# Nanobody variants against a Mammaliicoccus glutaredoxin family protein

The target is a glutaredoxin family protein from Mammaliicoccus.

Target sequence: MKNVIIYTQDQCPPCQFVKQYFDQNEIDYTEKNIKNSKFKSELIDLDSFSTPTVLIDDKVFYQVDIESFNKALGITQ

Starting nanobody sequence: EVQLVESGGRLVRTGGSLRLSCAASGFTFSRALMGWFRQAPGKEREVVAAIRGSGGSATHASFVKGRFTISRDNAKNTVYLQMNSLKPEDTAVYYCAAAGYDSRDDKEMVDYWGQGTQVTVSS

Predicted starting complex, target first:
């Protein structure tokens, strides 16, 4: 089982797209909205200004890349 | 008072190189996430690169594909953007940005912006 986290912000269409991708592939994930300063601080520690930023186990994805997500999650096709 | 002052933007030809600088003051520079954004006419401002002062690696947007390199000099409170193999699509106002751990629970990732420096890449 992979540990999946997505860092988001309000009014973020790419964030919505990635969450929908997770839902469609039945991936459990934790959403961390950076309006909470604790989660903003976590995103700084990941060297990112970007939302969404996705964490799959120890791997950080700074942009939306579905092919890379599929590989990290073990999803074929 | 926090200040971020960009410099180095100018007109260059396609294939050329530029180095942008951003001098920072008024906050704990060595602990801040520093970065560069750009905004082309009619487009939204977008992240180009980010670098953390406490041992973090730099990150770069995929659209620069190794052409741009962010770096920082904590002794000079300065962040740099080395821009190589410039293309007309790189024409934009480039903004220095900072985010610190001292956020006041606002909705924005960037706490401080510079005023911008214009980069123009001619054919």
């Amino acid at each position: 089982m992979k540990n999946v986290i997505i860092y988001t912000q309000d009014q973020c269409p790419p964030c919505q797209f990635v969450k929908q991708y997770f839902d469609q592939n039945e991936i459990d994930y934790t959403e961390k909205n950076i309006k909470n300063s604790k989660f903003k601080s976590e995103l700084i520690d990941l060297d990112s200004f970007s939302t969404p930023t996705v964490l799959i186990d120890d791997k950080v994805f700074y942009q939306v890349d579905i092919e890379s997500f599929n590989k990290a999650l073990g999803i074929t096709q | 008072e926090v200040q971020l002052v960009e410099s180095g933007g100018r007109l260059v030809r396609t294939g050329g190189s530029l180095r942008l600088s951003c001098a920072a003051s008024g906050f704990t520079f060595s602990r801040a996430l520093m970065g560069w954004f750009r905004q082309a006419p009619g487009k939204e401002r977008e992240v180009v690169a980010a670098i953390r002062g406490s041992g973090g690696s730099a990150t770069h947007a995929s659209f620069v594909k190794g052409r741009f390199t962010i770096s920082r000099d904590n002794a000079k409170n300065t962040v740099y953007l080395q821009m190589n193999s410039l293309k007309p699509e790189d024409t934009a106002v480039y903004y220095c940005a900072a985010a610190g751990y001292d956020s006041r629970d606002d909705k924005e990732m960037v706490d401080y912006w510079g005023q911008g420096t214009q980069v123009t890449v001619s054919s």

Every structure and outcome below is a computed prediction, not a laboratory measurement.

## 1. Asp105Tyr/Met109Ile

Both substitutions lie in the binder's CDR3. Asp105 hydrogen-bonds to target Ser37, while Met109 rests against target Lys40, Leu43, Ile44 and Phe49 and bonds to Lys40 through its backbone.

The prediction for Asp105Tyr/Met109Ile is a large loss in affinity, so the starting design remains the baseline. The variant has no reliable placement on the target. Either the bulky tyrosine or the branched isoleucine could disturb the loop, and the pair does not separate their effects.

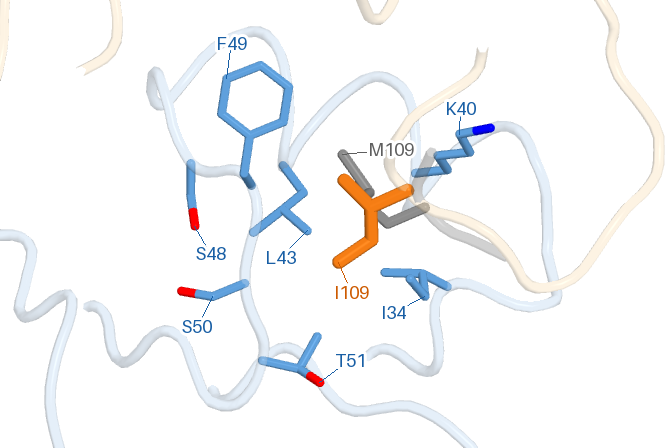
Met109Ile, with the old side chain gray, the new one orange and target residues, including Lys40, Leu43 and Phe49, blue. Here and below, any dashes link polar atoms that lie close in one sampled model; only those that persist from model to model count as bonds in the text.

## 2. Thr59Val

Binder Thr59, in CDR2, hydrogen-bonds to the backbone of target Asp47 and lies against target Tyr62.

In the Thr59Val variant, predicted recognition of the target improves, and this becomes the baseline. Valine gives up the hydrogen bond but contacts both Asp47 and Tyr62, while binder Met109 loses touch with target Ile44. Since valine closely matches threonine in shape, the gain suggests that nonpolar packing is worth more here than the hydroxyl.

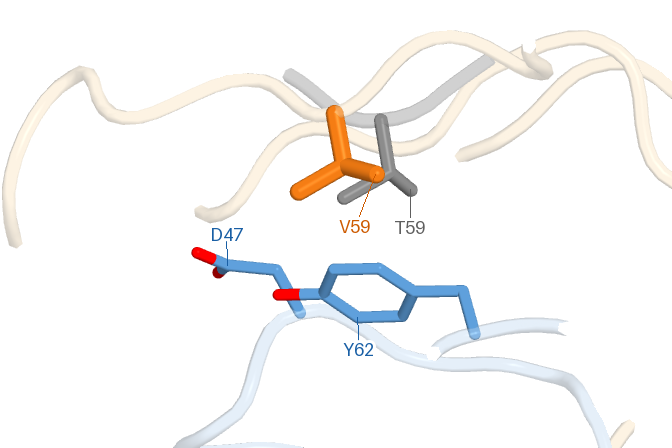
Thr59Val beside target Asp47 and Tyr62.

## 3. Asp105Asn

In the new baseline, Asp105 of the binder's CDR3 has no consistent partner on the target.

Asp105Asn is modelled as a probable improvement in binding and is carried forward. The backbone of Asn105 hydrogen-bonds to target Lys40, and binder Asp106 now meets target Lys35. Removing a charge from this acidic stretch, with little change in size, may let the loop settle more comfortably.

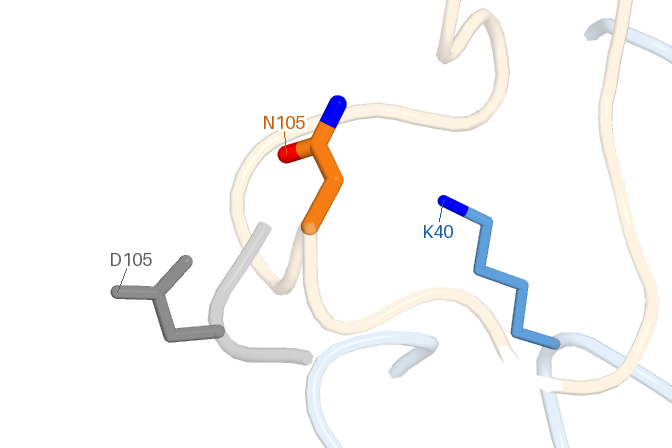
Asp105Asn near target Lys40, with the earlier binder superimposed on the variant's pose.

## 4. Val59Lys

Binder Val59 sits against target Asp47 and Tyr62.

Val59Lys is predicted to make binding weaker, and valine stays. Lysine touches the same residues but forms no salt bridge with Asp47. It probably pays for partly burying a flexible, charged side chain without gaining an ion pair in return.

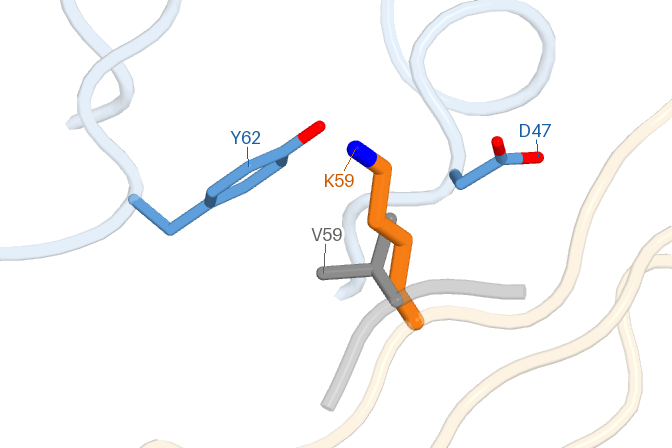
Val59Lys beside target Asp47 and Tyr62.

## 5. Val59Thr/Met109Ile

This variant restores threonine at binder position 59, next to target Asp47 and Tyr62. It also replaces Met109, which now contacts target Ile34, Lys40, Leu43 and Phe49.

In terms of binding, Val59Thr/Met109Ile is expected to be far inferior to the baseline and is set aside. No dependable complex emerges. Threonine allowed a defined interface in the starting design, so suspicion falls mainly on isoleucine, although its effect is not isolated.

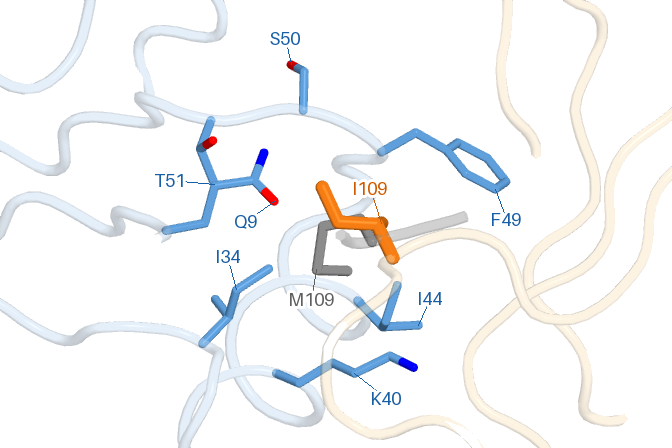
Met109Ile among target residues including Ile34, Lys40, Ile44 and Phe49.

## 6. Ala97Leu

Ala97, at the base of the binder's CDR3, touches the ring of target Phe49.

When it becomes leucine, the computed outcome is a steep decline in binding, and alanine is kept. The binder can no longer be positioned with confidence. Leucine often pairs well with an aromatic ring, but here it probably fills space that the ring itself needs.

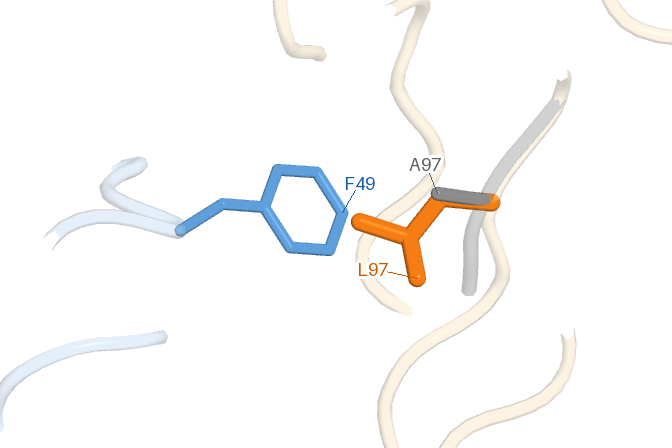
Ala97Leu near target Phe49, with the variant superimposed on the earlier design's pose.

## 7. Arg52Lys/Met109Ile

Binder Arg52, in CDR2, forms salt bridges with target Asp45 and Asp47 and hydrogen-bonds to the Asp45 backbone. Binder Met109 lies against target Ile34, Lys40, Leu43 and Phe49.

The prediction for Arg52Lys/Met109Ile is a large loss in affinity, and the baseline stands. The pose is too uncertain to assign contacts. Lysine preserves the positive charge, and Met109Ile is again the shared suspect, but either substitution could contribute.

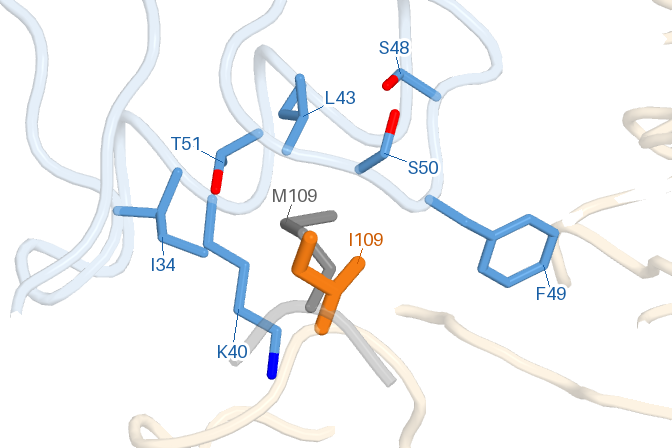
Met109Ile among target residues including Ile34, Lys40, Leu43 and Phe49.

## 8. Lys107Leu

Binder Lys107, in CDR3, uses its backbone to hydrogen-bond to target Gln9.

In the Lys107Leu variant, predicted recognition is poorer than in the baseline, so lysine remains. The backbone bond persists, and the contacts do not explain the decline. The side chain may face solvent, where a charge is more suitable than a hydrophobic group.

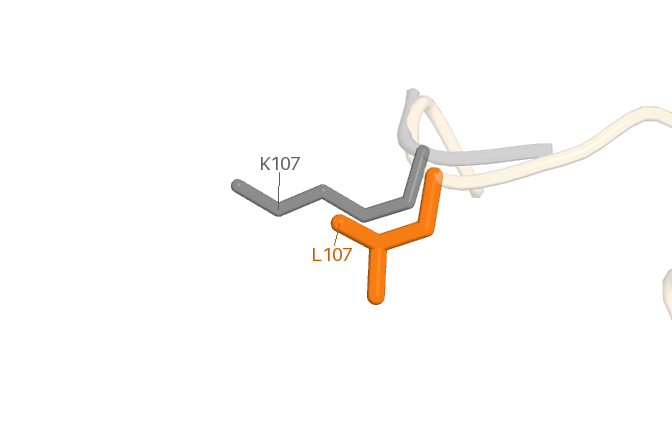
Lys107Leu, with no target residue near enough to be drawn.

## 9. Gly35Ile

Gly35, in the binder's CDR1, only grazes target Phe49.

Gly35Ile is modelled as a severe impairment of binding and is not retained. No trustworthy pose is found. The absence of a side chain may be what this position contributes, leaving room for Phe49 that isoleucine would take away.

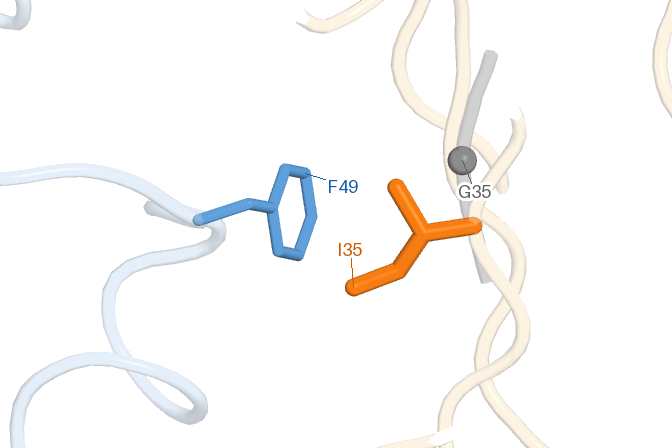
Gly35Ile beside target Phe49.

## 10. Ala50Tyr

Binder Ala50, in CDR2, also lies against target Phe49.

Ala50Tyr is predicted to make binding much weaker, and alanine stays. The arrangement of the complex becomes uncertain. Together with the substitutions at binder positions 35 and 97, this suggests a hollow lined by small residues, which receives the target's ring and has no room for another.

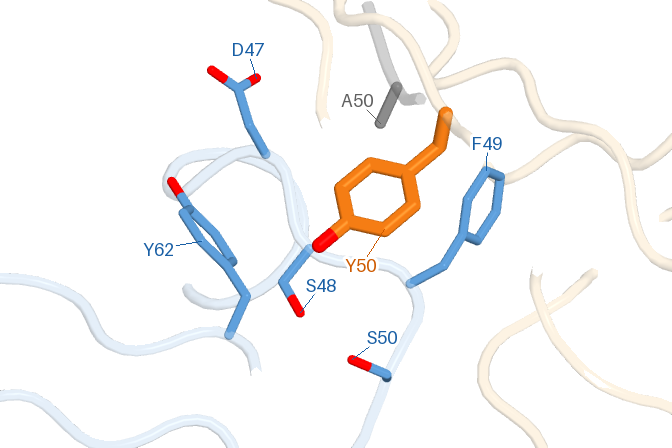
Ala50Tyr with target Asp47, Ser48, Phe49, Ser50 and Tyr62.

## 11. Ser103Arg

Binder Ser103, in CDR3, touches target Lys40 and hydrogen-bonds to it.

In terms of binding, Ser103Arg is expected to be far inferior to the baseline and is dropped. Arginine finds no stable partner. Binder Lys107 and Met109 lose their backbone bonds to target Gln9 and Lys40, respectively, and binder Val59 leaves target Asp47, although binder Ser62 gains a hydrogen bond to target Gln63. A long, positive side chain near Lys40 plausibly displaces the loop through bulk or repulsion.

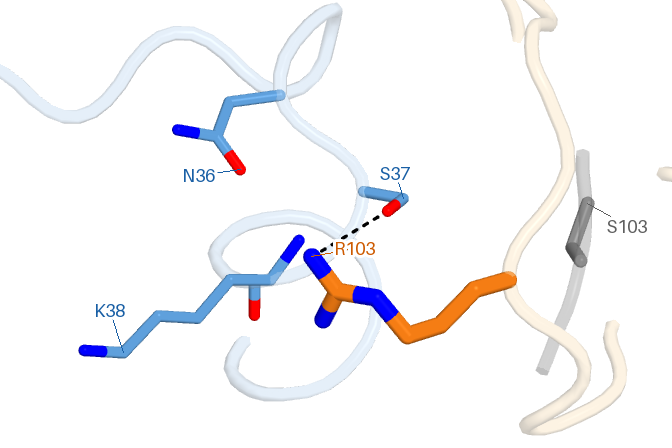
Ser103Arg near target Asn36, Ser37 and Lys38, with the earlier binder superimposed on the variant's pose.

## 12. Arg52Ser/Ser103Gly

Binder Arg52 pairs with target Asp45 and Asp47, and binder Ser103 hydrogen-bonds to target Lys40.

When both are made smaller, the computed outcome is an improvement in binding, and the variant becomes the baseline. Ser52 only brushes Asp47, Gly103 has no lasting contact, and binder Val59 no longer touches Asp47. These lost contacts do not explain the gain. Arginine may cost more to immobilize and strip of water than its salt bridges repay, or glycine may relax CDR3; this variant alone cannot assign the credit.

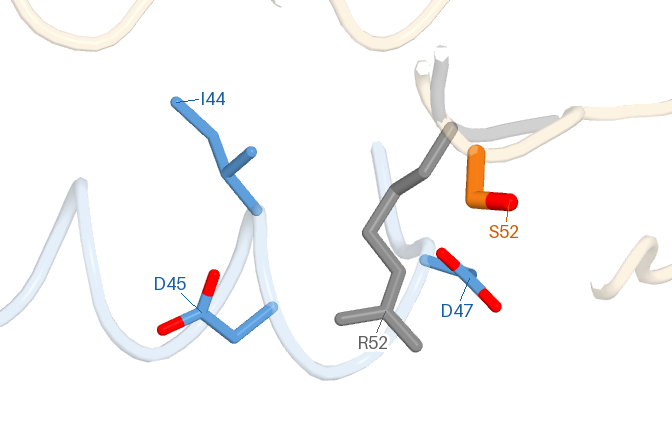
Arg52Ser facing target Ile44, Asp45 and Asp47.

## 13. Ser52Arg

Binder Ser52 makes only marginal contact with target Asp47. Restoring arginine while keeping Gly103 isolates the effect of position 52.

The prediction for Ser52Arg is a loss in affinity, so serine is kept. Arginine regains its hydrogen bond to the target Asp45 backbone and its salt bridge with Asp47, which binder Val59 also touches again. Serine is therefore preferred in its own right, perhaps because water already satisfies these acidic groups well.

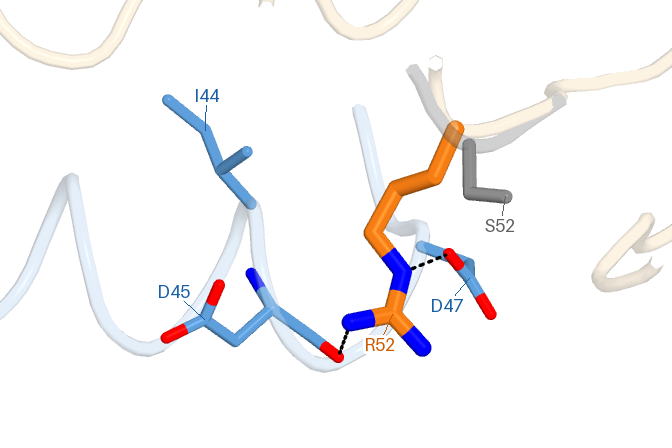
Ser52Arg facing target Ile44, Asp45 and Asp47.

## 14. Gly100Ile

Gly100, in the binder's CDR3, is just within reach of target Ile44.

In the Gly100Ile variant, predicted recognition improves over the baseline, and the substitution is carried forward. Ile100 itself still only skims Ile44, but binder Met109 recovers its contact with that residue. The benefit may be indirect: a branched side chain restricts the backbone far more than glycine does and could hold the loop in a suitable shape.

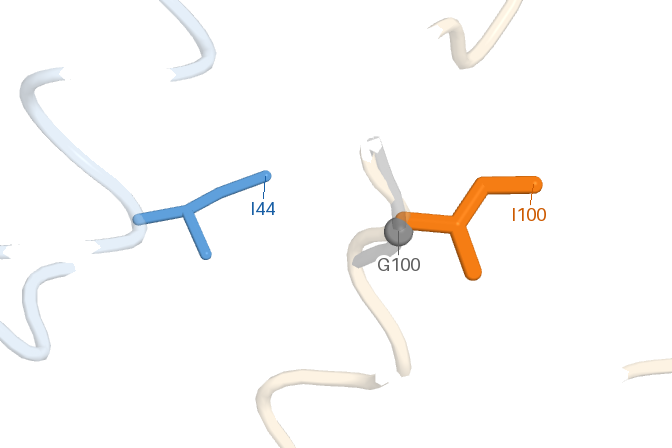
Gly100Ile near target Ile44.

## 15. Asp106Pro/Met109Ile

In the binder's CDR3, Asp106 rests on target Lys35, and Met109 spans target Ile34, Lys40, Leu43, Ile44 and Phe49.

Asp106Pro/Met109Ile is modelled as a probable impairment of binding, and neither substitution is kept. Pro106 scarcely reaches Lys35, while Ile109 loses Ile34 but keeps the other contacts and the backbone bond to Lys40. Binder Val47 gains contact with target Phe49, and binder Leu33 loses target Ser48. Isoleucine can thus fit a defined complex in this setting. Its shorter reach, the proline or both may account for the decline.

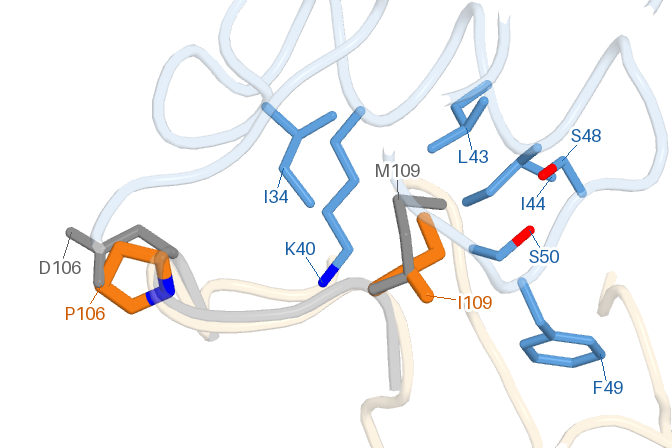
Asp106Pro/Met109Ile with target residues including Ile34, Lys40, Leu43, Ile44 and Phe49.

## 16. Ser52Arg

Binder Ser52 still lies at the fringe of target Asp47, now in a baseline that carries Ile100.

Ser52Arg is predicted to make binding weaker, and serine stays. Arginine again bonds to the target Asp45 backbone and forms a salt bridge with Asp47. Binder Val47 and Val59 gain contact with target Phe49 and Asp47, respectively, while Met109 loses target Ile44. The repeated result suggests that accommodating arginine costs more than its contacts return.

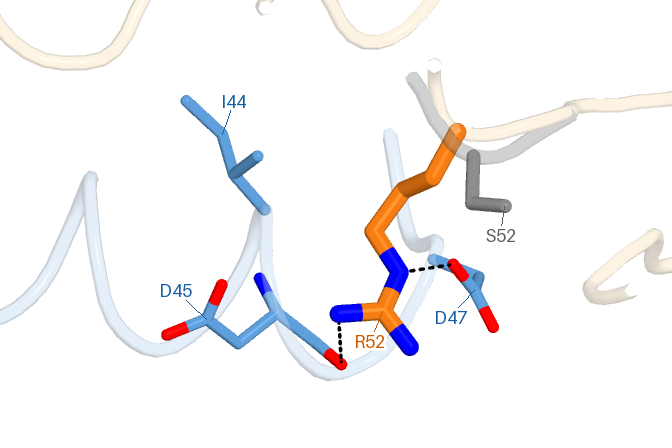
Ser52Arg beside target Ile44, Asp45 and Asp47.

## 17. Leu33Asn

Binder Leu33, in CDR1, nestles against target Ile44, Asp47, Ser48 and Phe49.

In terms of binding, Leu33Asn is expected to be far inferior to the baseline, and leucine is retained. The variant has no well-defined position on the target. Asparagine is roughly similar in shape but polar, so it probably cannot replace the hydrophobic packing against Ile44 and Phe49.

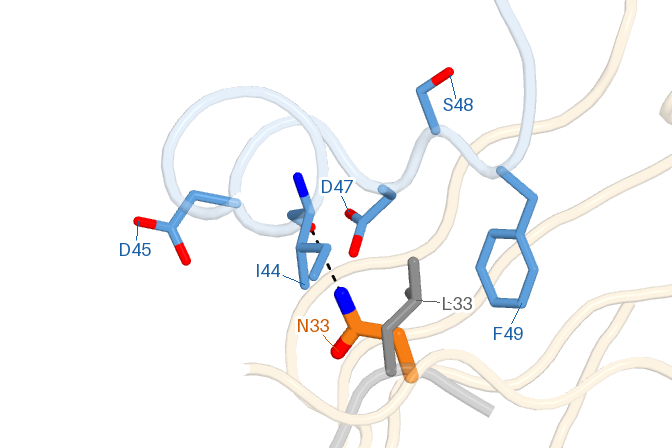
Leu33Asn with target Ile44, Asp45, Asp47, Ser48 and Phe49.

## The final design and the target's preferences

The best design overall is variant 14, which carries Arg52Ser/Thr59Val/Gly100Ile/Ser103Gly/Asp105Asn. It is predicted to bind far better than the start, and its interface is modelled with confidence.

Final sequence: EVQLVESGGRLVRTGGSLRLSCAASGFTFSRALMGWFRQAPGKEREVVAAISGSGGSAVHASFVKGRFTISRDNAKNTVYLQMNSLKPEDTAVYYCAAAIYDGRNDKEMVDYWGQGTQVTVSS

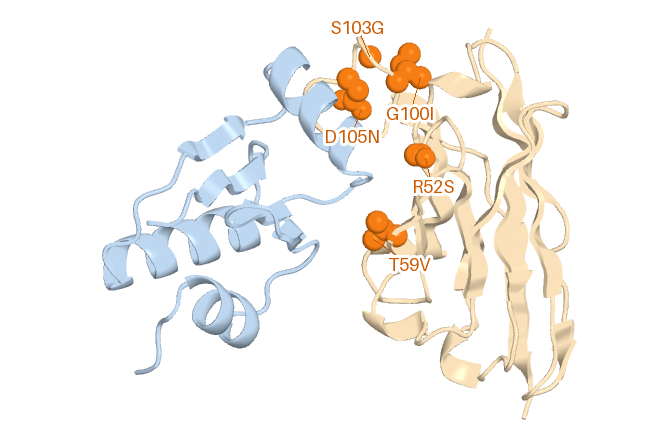
The whole final complex, with the target pale blue, the binder pale orange and the side chains that differ from the start as orange spheres.

The predictions favor a binder that gives target Phe49 a roomy hydrophobic socket. Binder Leu33, Phe37, Ala50, Ala97, Ala99, Met109 and Val110 surround this residue. Position 33 favors nonpolar leucine, and positions 35, 50 and 97 are best left small. Methionine is the safer choice at 109, where it reaches target Ile34, although isoleucine appears only alongside other substitutions.

Around the socket, the favored design holds target Lys40 through the backbones of binder Asn105, Glu108 and Met109 and a salt bridge from Asp111. Binder Tyr101 covers target Ser41 and Ile44 and hydrogen-bonds to Asp45, while binder Ser57 bonds to target Asp47. The predictions prefer serine at binder position 52, valine at 59, isoleucine at 100, neutral asparagine at 105 and lysine at 107, with a small residue at 103. They disfavor added bulk or polarity around Phe49, and long, positive side chains at 52, 59 or 103, even where an acidic target residue lies within reach.